A phenylalanine on a short helix, next to a tyrosine, marked the site addressed by a 93-residue helical minibinder on an HRDC domain-containing protein from Chryseobacterium. All structures and effects described here were computed, and none was measured.

Target sequence: MYFEELKLTKSTVKEPKGVKYSAENDFLNTDEEKILDALKLWRSEKAQEQNLPTYFIASNKELISVAKYKPARKEELLEIKGFGKHKIENYGEEILEILGSV

Starting binder: SDNLPLLSEDELDEIKNAFFEAALKIYMAAAAAVRTQTPRRSRRIAEGLLAELRREYEKHLGKISNRQPEGRGMVTELFRNTTRDIRLLVANQ

Co-folded model of the target and the binder:
């Protein structure tokens, strides 16, 4: 009885992939603004250090999404639109440190 | 309008990240050429790199159905920004 329901639930719980988080708007509360400001400063410093345009580090929408989503670990960064393996490997720890210090 | 399948968010992200990596490598090669070559040679190298960027763009864009304009727009935006910035590298040397 219990096992039959659990089997059906597990076999049918496989969720379709395809939804990632992205901020719906640019309105930010005070805490989110502080996080975004810190992330933008970090992005500017990283872009200067690496001699790259800022969008090769992270887009504004991506940083706003981070400030609102507040990922606690690298796996949660994968849930944000625009964060692929490259960005997470190169910038993920720094982003998480900024979120922890703000 | 087309017969391409609709892609999941993971599949769209894979395409976008692949083009992102290609665009990054091409940008870095253009920046390196400007730093290390004569203006005439760096311009010739950048012209080749812009052609490569367009080929990569068309390859990746061609995988995304016209019914997914947000996904196509992200690839196109990166192409336009990278093209502009490579041209600025060359113009400002």
């Amino acid at each position: 009885m219990y096992f039959e329901e659990l089997k059906l639930t597990k076999s049918t719980v496989k969720e379709p992939k395809g939804v990632k988080y992205s901020a719906e708007n640019d309105f930010l509360n005070t805490d989110e603004e502080k996080i975004l400001d810190a992330l933008k400063l970090w992005r500017s410093e990283k872009a200067q250090e690496q001699n790259l345009p800022t969008y090769f580090i992270a887009s504004n929408k991506e940083l706003i999404s981070v400030a609102k989503y507040k990922p606690a670990r690298k796996e949660e960064l994968l849930e944000i639109k625009g964060f692929g393996k490259h960005k997470i490997e190169n910038y993920g720890e720094e982003i998480l440190e900024i979120l922890g210090s703000v | 309008s087309d017969n391409l399948p609709l892609l999941s968010e993971d599949e769209l992200d894979e395409i976008k990240n692949a083009f992102f990596e290609a665009a990054l490598k091409i940008y870095m090669a253009a920046a390196a050429a400007v730093r290390t070559q004569t203006p005439r040679r760096s311009r010739r190298i950048a012209e080749g790199l812009l052609a490569e960027l367009r080929r990569e763009y068309e390859k990746h864009l061609g995988k995304i159905s016209n019914r997914q304009p947000e996904g196509r727009g992200m690839v196109t935006e990166l192409f336009r920004n990278t093209t502009r910035d490579i041209r600025l590298l060359v113009a400002n040397q």

The binder's first and third helices formed the starting interface. Its Phe20, Ala23, Leu24, Tyr27, Leu78 and Thr82 surrounded target Phe56, and its Asp85 hydrogen-bonded to target Tyr55. Further along, binder Asp10 and Asp13 formed salt bridges with target Lys20, as did binder Glu9 and Glu70 with target Lys81. Each trial altered the binder and was compared with the current lead, initially the starting design.

Trial 1 combined D10E, E70I and R84E and was predicted to be neutral. Binder Glu10 lay against target Gly18 instead of pairing with Lys20, Ile70 gave up the salt bridge to target Lys81, and position 84 lost its marginal contact with target Tyr55. These salt bridges seemed dispensable, although compensation among the substitutions was possible. The starting design remained the current lead.

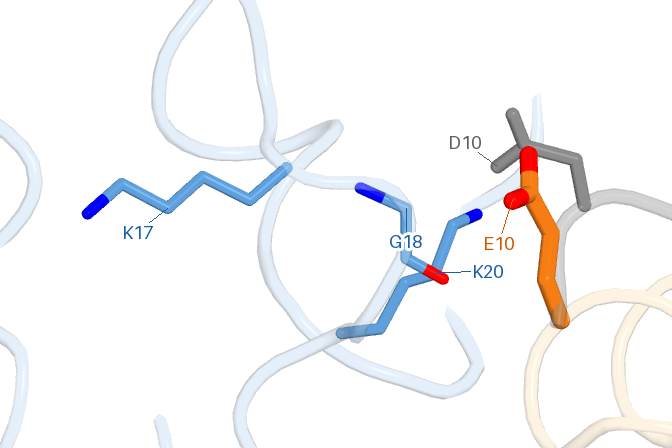
D10E near target Lys17, Gly18 and Lys20, with the old side chain in gray, the new one in orange and target residues in blue. Here and below, any dashes link polar atoms that lie close in one sampled model; some don't hold up in repeat predictions, and the text doesn't count them.

In trial 2, L24F, E70R and D85N together gave a large predicted loss. Binder Phe24 retained the contacts with target Leu52 and Phe56, but Arg70 placed a positive charge beside target Lys81. Binder Asn85 no longer hydrogen-bonded to target Tyr55, which bonded to binder Thr82 instead. Charge repulsion and the altered bonding were both plausible causes, and the set was discarded.

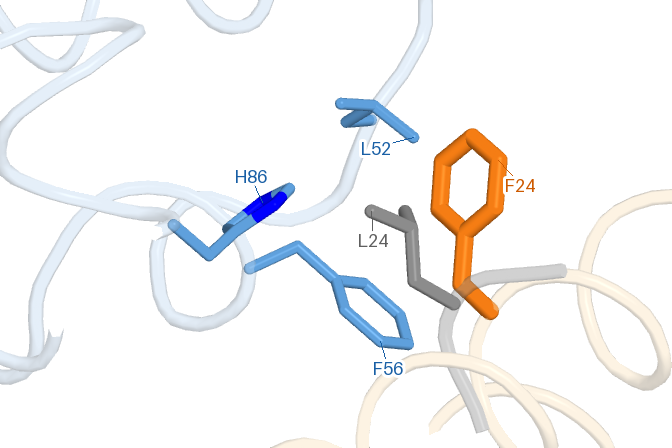
L24F with target Leu52, Phe56 and His86.

Trial 3, E9R, was predicted to be deleterious and was not kept. The arginine paired with target Glu79 in place of Lys81, while the salt bridges from binder Asp10 and Lys16 disappeared. A cation probably suited this lysine-rich surface poorly, even with an acidic partner available.

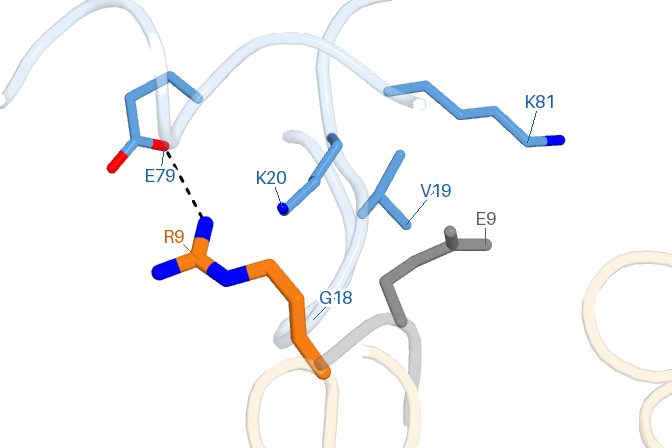
E9R with target Gly18, Val19, Lys20, Glu79 and Lys81.

Trial 4 introduced M28Q, E52K and G71W, for a predicted gain. Binder position 28 still only grazed target Leu52, and position 52, on the second helix, made no lasting contact. Trp71, on the third helix, reached target Lys20 and Lys81, which the glycine had not; an indole ring can lie favorably along lysine side chains. Binder Glu9 also gained a hydrogen bond to the backbone of target Lys20. The tryptophan was the likeliest contributor but was not tested alone, and the triple variant became the current lead.

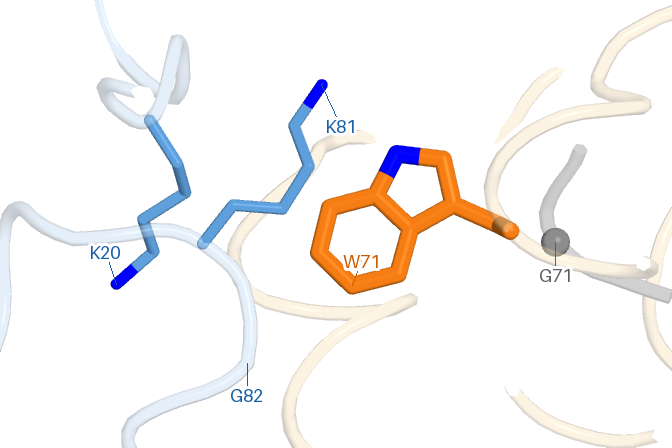
G71W with target Lys20, Lys81 and Gly82.

G48K, in trial 5, was predicted to be neutral. Neither residue at this second-helix position engaged the target, and the glycine was retained.

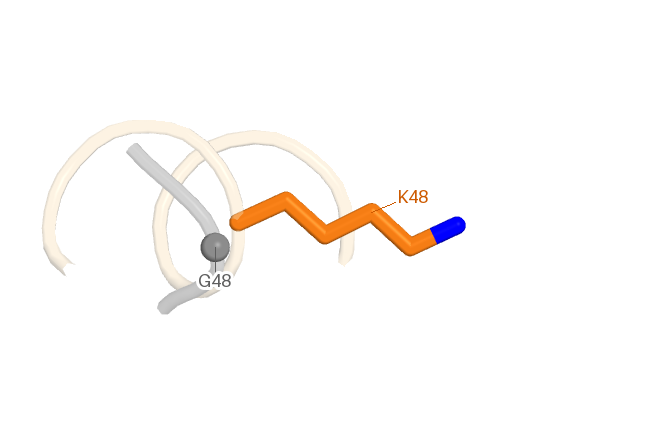
G48K, with no target residue near enough to be drawn.

Trial 6 tested T82I, which produced a large predicted loss and was dropped. The isoleucine, on the third helix, touched target Tyr55 as well as Phe56, but binder Ala23 and Leu78 lost contact with Phe56. The bulkier side chain may have crowded the packing around that ring.

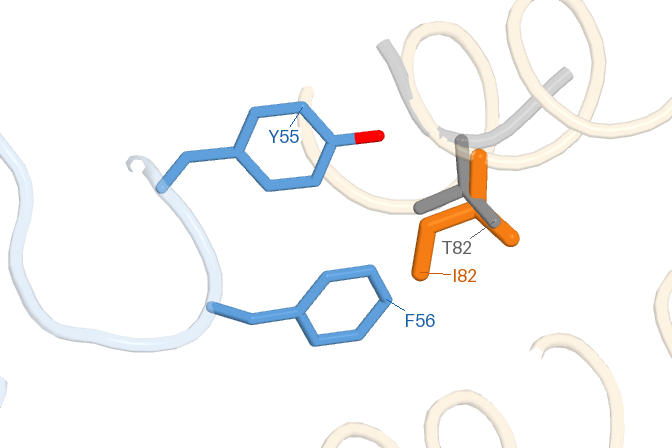
T82I with target Tyr55 and Phe56.

In trial 7, N66R brought no appreciable predicted change. This binder loop position made no persistent target contact with either side chain, and the current lead stood.

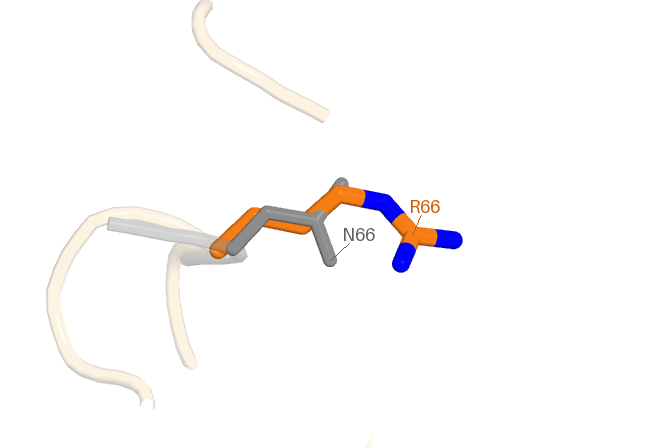
N66R, with no target residue within drawing range.

Y27L, in trial 8, was predicted to be strongly deleterious. The tyrosine on the first helix had spanned target Leu52, Pro53 and Phe56, whereas leucine reached only Pro53. Binder Glu14 and Asn17 gained contacts with target His86, but Asp10 and Asp13 lost their salt bridges to target Lys20. The broad ring, which was retained, apparently helped position the whole helix.

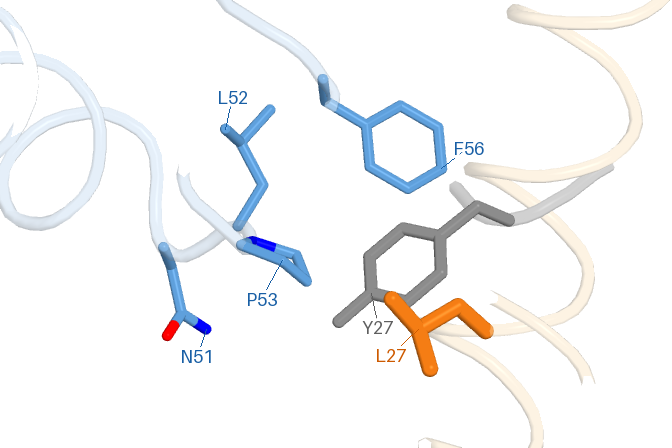
Y27L with target Asn51, Leu52, Pro53 and Phe56.

Trial 9 combined E9L, F20M and L24F, with a large predicted loss. Binder Leu9 merely rested against target Lys20, lacking the glutamate's hydrogen bonds to the target backbone and its salt bridge to Lys81. Binder Met20 kept target Phe56 but not His86 or Lys87, while Phe24 kept the leucine's partners. The salt bridges to target Lys20 were lost too. No single substitution could be blamed, and none was carried forward.

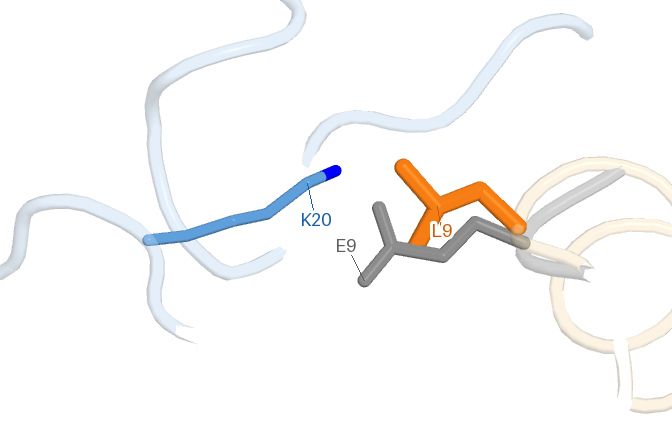
E9L near target Lys20, with the old binder superimposed on the new pose.

For trial 10, Q28L was predicted to be neutral. Leucine, like glutamine, only skimmed target Leu52, so the added hydrophobicity presumably had little to act on. Binder Gln28 stayed.

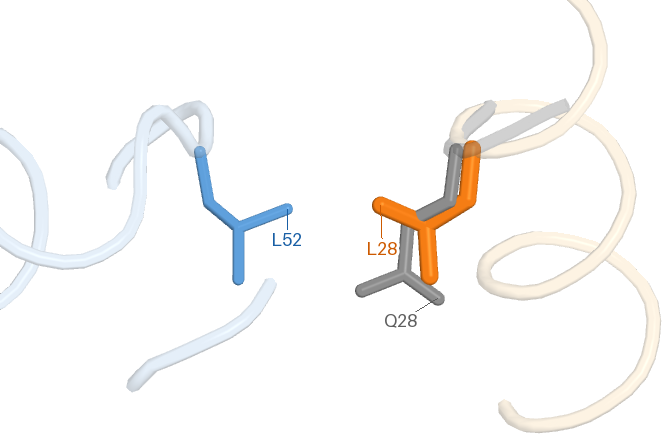
Q28L beside target Leu52.

Trial 11, E9Y, led to a large predicted loss and was rejected. The tyrosine lay against target Val19 and Lys20 but reproduced neither the backbone hydrogen bonds nor the salt bridge to Lys81. Binder Asp10 and Asp13 also lost their pairing with target Lys20, suggesting that Glu9 anchored this end of the first helix.

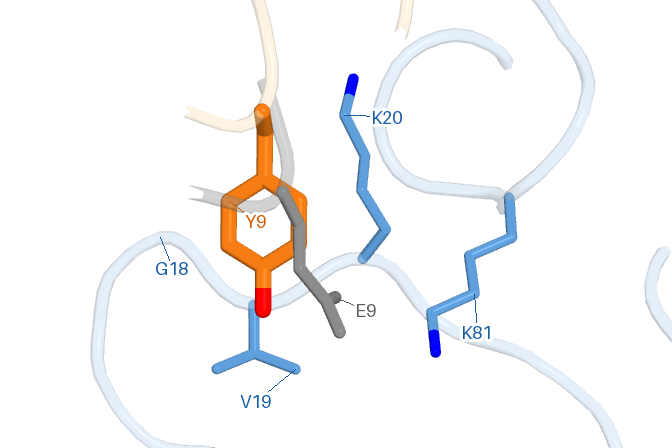
E9Y with target Gly18, Val19, Lys20 and Lys81.

In trial 12, T82V was predicted to be neutral, leaving the current lead in place. Valine touched target Tyr55 and Phe56, and binder Ala23 and Leu78 lost Phe56, just as with isoleucine. The contacts therefore did not explain the different outcomes. Valine is close to threonine in size, so the position may have been limited by volume, with little need for a hydroxyl.

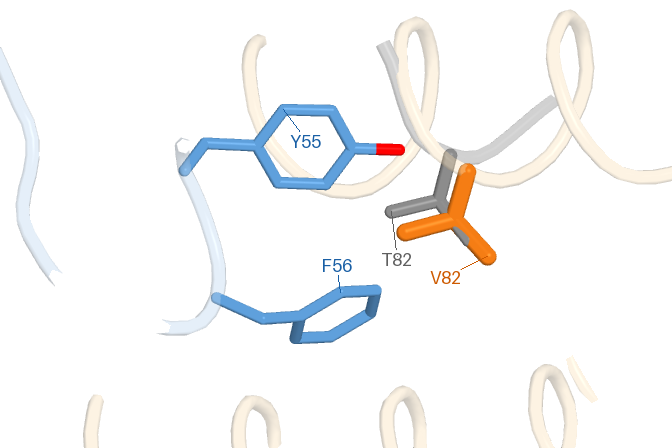
T82V with target Tyr55 and Phe56.

Trial 13 joined D13V, A23E and E70H and was predicted to be strongly deleterious. The complex could not be modelled with confidence, so the new contacts were unknown. The set removed acidic partners of target Lys20 and Lys81 and put a charge where a small alanine had met target Phe56. Any of these could have contributed, and all were discarded.

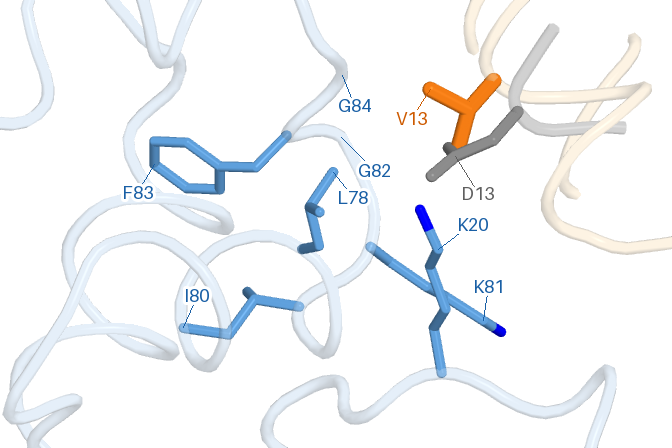
D13V with target Lys20, Leu78 and the segment from Ile80 to Gly84.

E9I, in trial 14, gave a predicted loss and was set aside. Isoleucine touched target Gly18 and Lys20 without the glutamate's polar bonds, and binder Trp71 lost contact with target Lys81. Basic, aromatic and aliphatic replacements had all fared worse, consistent with a need for the carboxylate.

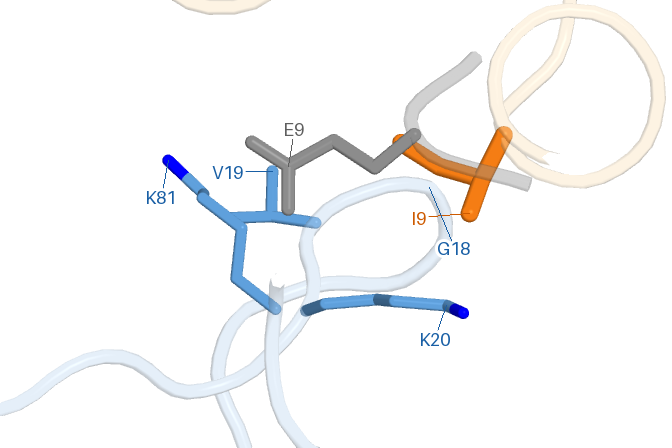
E9I with target Gly18, Val19, Lys20 and Lys81.

Trial 15, F20E, was predicted to be neutral. The binder's ring had contacted target Phe56, His86 and Lys87, and the glutamate instead formed a salt bridge with Lys87. At this border between aromatic and basic surfaces, ion pairing may have offset the lost packing. The current lead kept its phenylalanine.

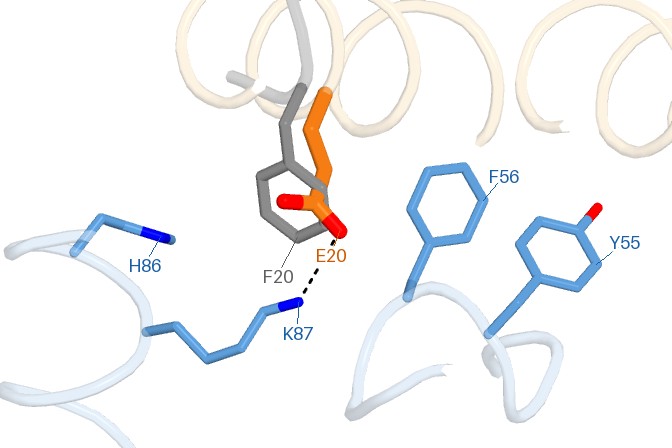
F20E with target Tyr55, Phe56, His86 and Lys87.

In trial 16, D13E was predicted to be beneficial. The aspartate had paired with target Lys20. Glutamate, longer by one methylene, gave up that salt bridge but stayed against the lysine, extended along target Gly82, Phe83 and Gly84, and hydrogen-bonded to the Gly82 backbone. Binder Asn17 also gained a hydrogen bond to the backbone of target Lys85. The added reach probably gave access to main chain left exposed by the glycines, and this variant became the current lead.

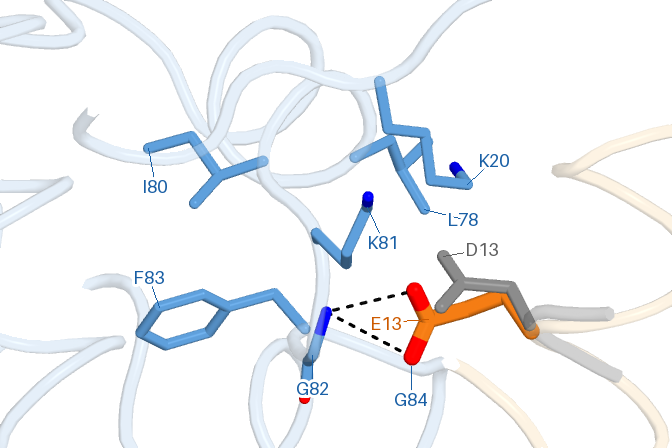
D13E with target Lys20, Leu78 and the segment from Ile80 to Gly84.

Trial 17 tested E13L, for a large predicted loss. Leucine touched only target Gly82 and had no polar group to bond to its backbone, and binder Asp10, Lys16 and Asn17 lost contacts as well. The loop appeared to favor a polar partner, and the glutamate was retained.

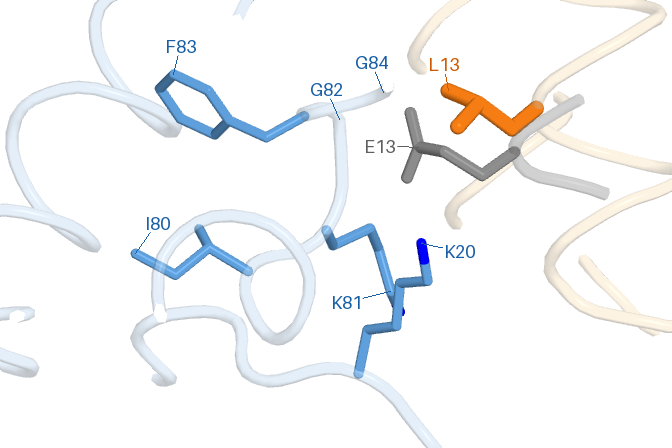
E13L with target Lys20 and the segment from Ile80 to Gly84.

Trial 18 combined E13D, E14K and E58R and was predicted to be deleterious. Binder Asp13 touched only target Lys20, and Asn17 lost its hydrogen bonds to the backbone of target Lys85 and His86. Binder positions 14 and 58 had no lasting target contact before or after. Given trial 16, shortening residue 13 was the likeliest cause, although the added positive charge may have contributed. The set was not adopted.

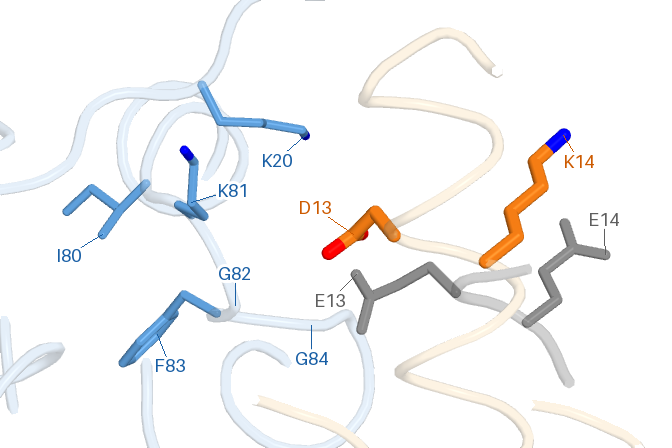
E13D and E14K with target Lys20 and the segment from Ile80 to Gly84.

The best design overall was that of trial 16, carrying D13E, M28Q, E52K and G71W. Its interface was modelled with confidence and represented a large predicted gain over the start.

Final binder: SDNLPLLSEDELEEIKNAFFEAALKIYQAAAAAVRTQTPRRSRRIAEGLLAKLRREYEKHLGKISNRQPEWRGMVTELFRNTTRDIRLLVANQ

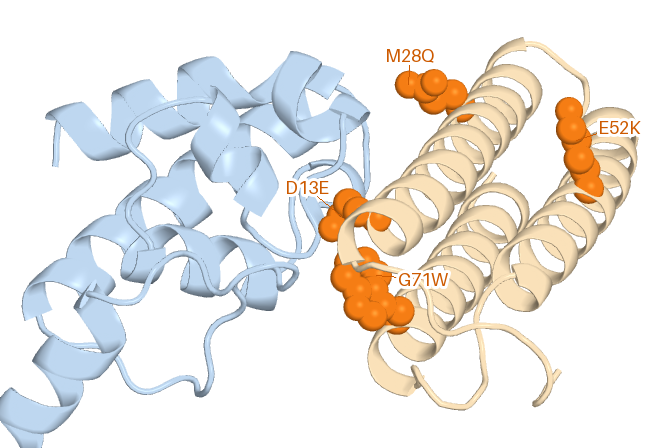
The final complex, with the target in pale blue, the binder in pale orange and side chains that differ from the start as orange spheres.

The predictions favored a binder that covered both regions of the site. Around target Leu52, Pro53, Tyr55 and Phe56, they favored a broad aromatic ring at binder position 27 and a compact threonine or valine at 82. Binder Ala23, Leu24, Leu78, Asn81 and Asp85 completed this surface, though none was varied alone, and position 20 accepted phenylalanine or glutamate. At the target loops bearing Lys20 and Lys81, they favored glutamates at binder positions 9 and 13, able to hydrogen-bond to the target backbone, probably aided by tryptophan at 71 against the lysines. The changes to avoid were hydrophobic replacements at 9 or 13, arginine at 9 and possibly at 70, leucine at 27 and isoleucine at 82. Single substitutions at the peripheral or noncontacting positions 28, 48 and 66 offered no predicted gain.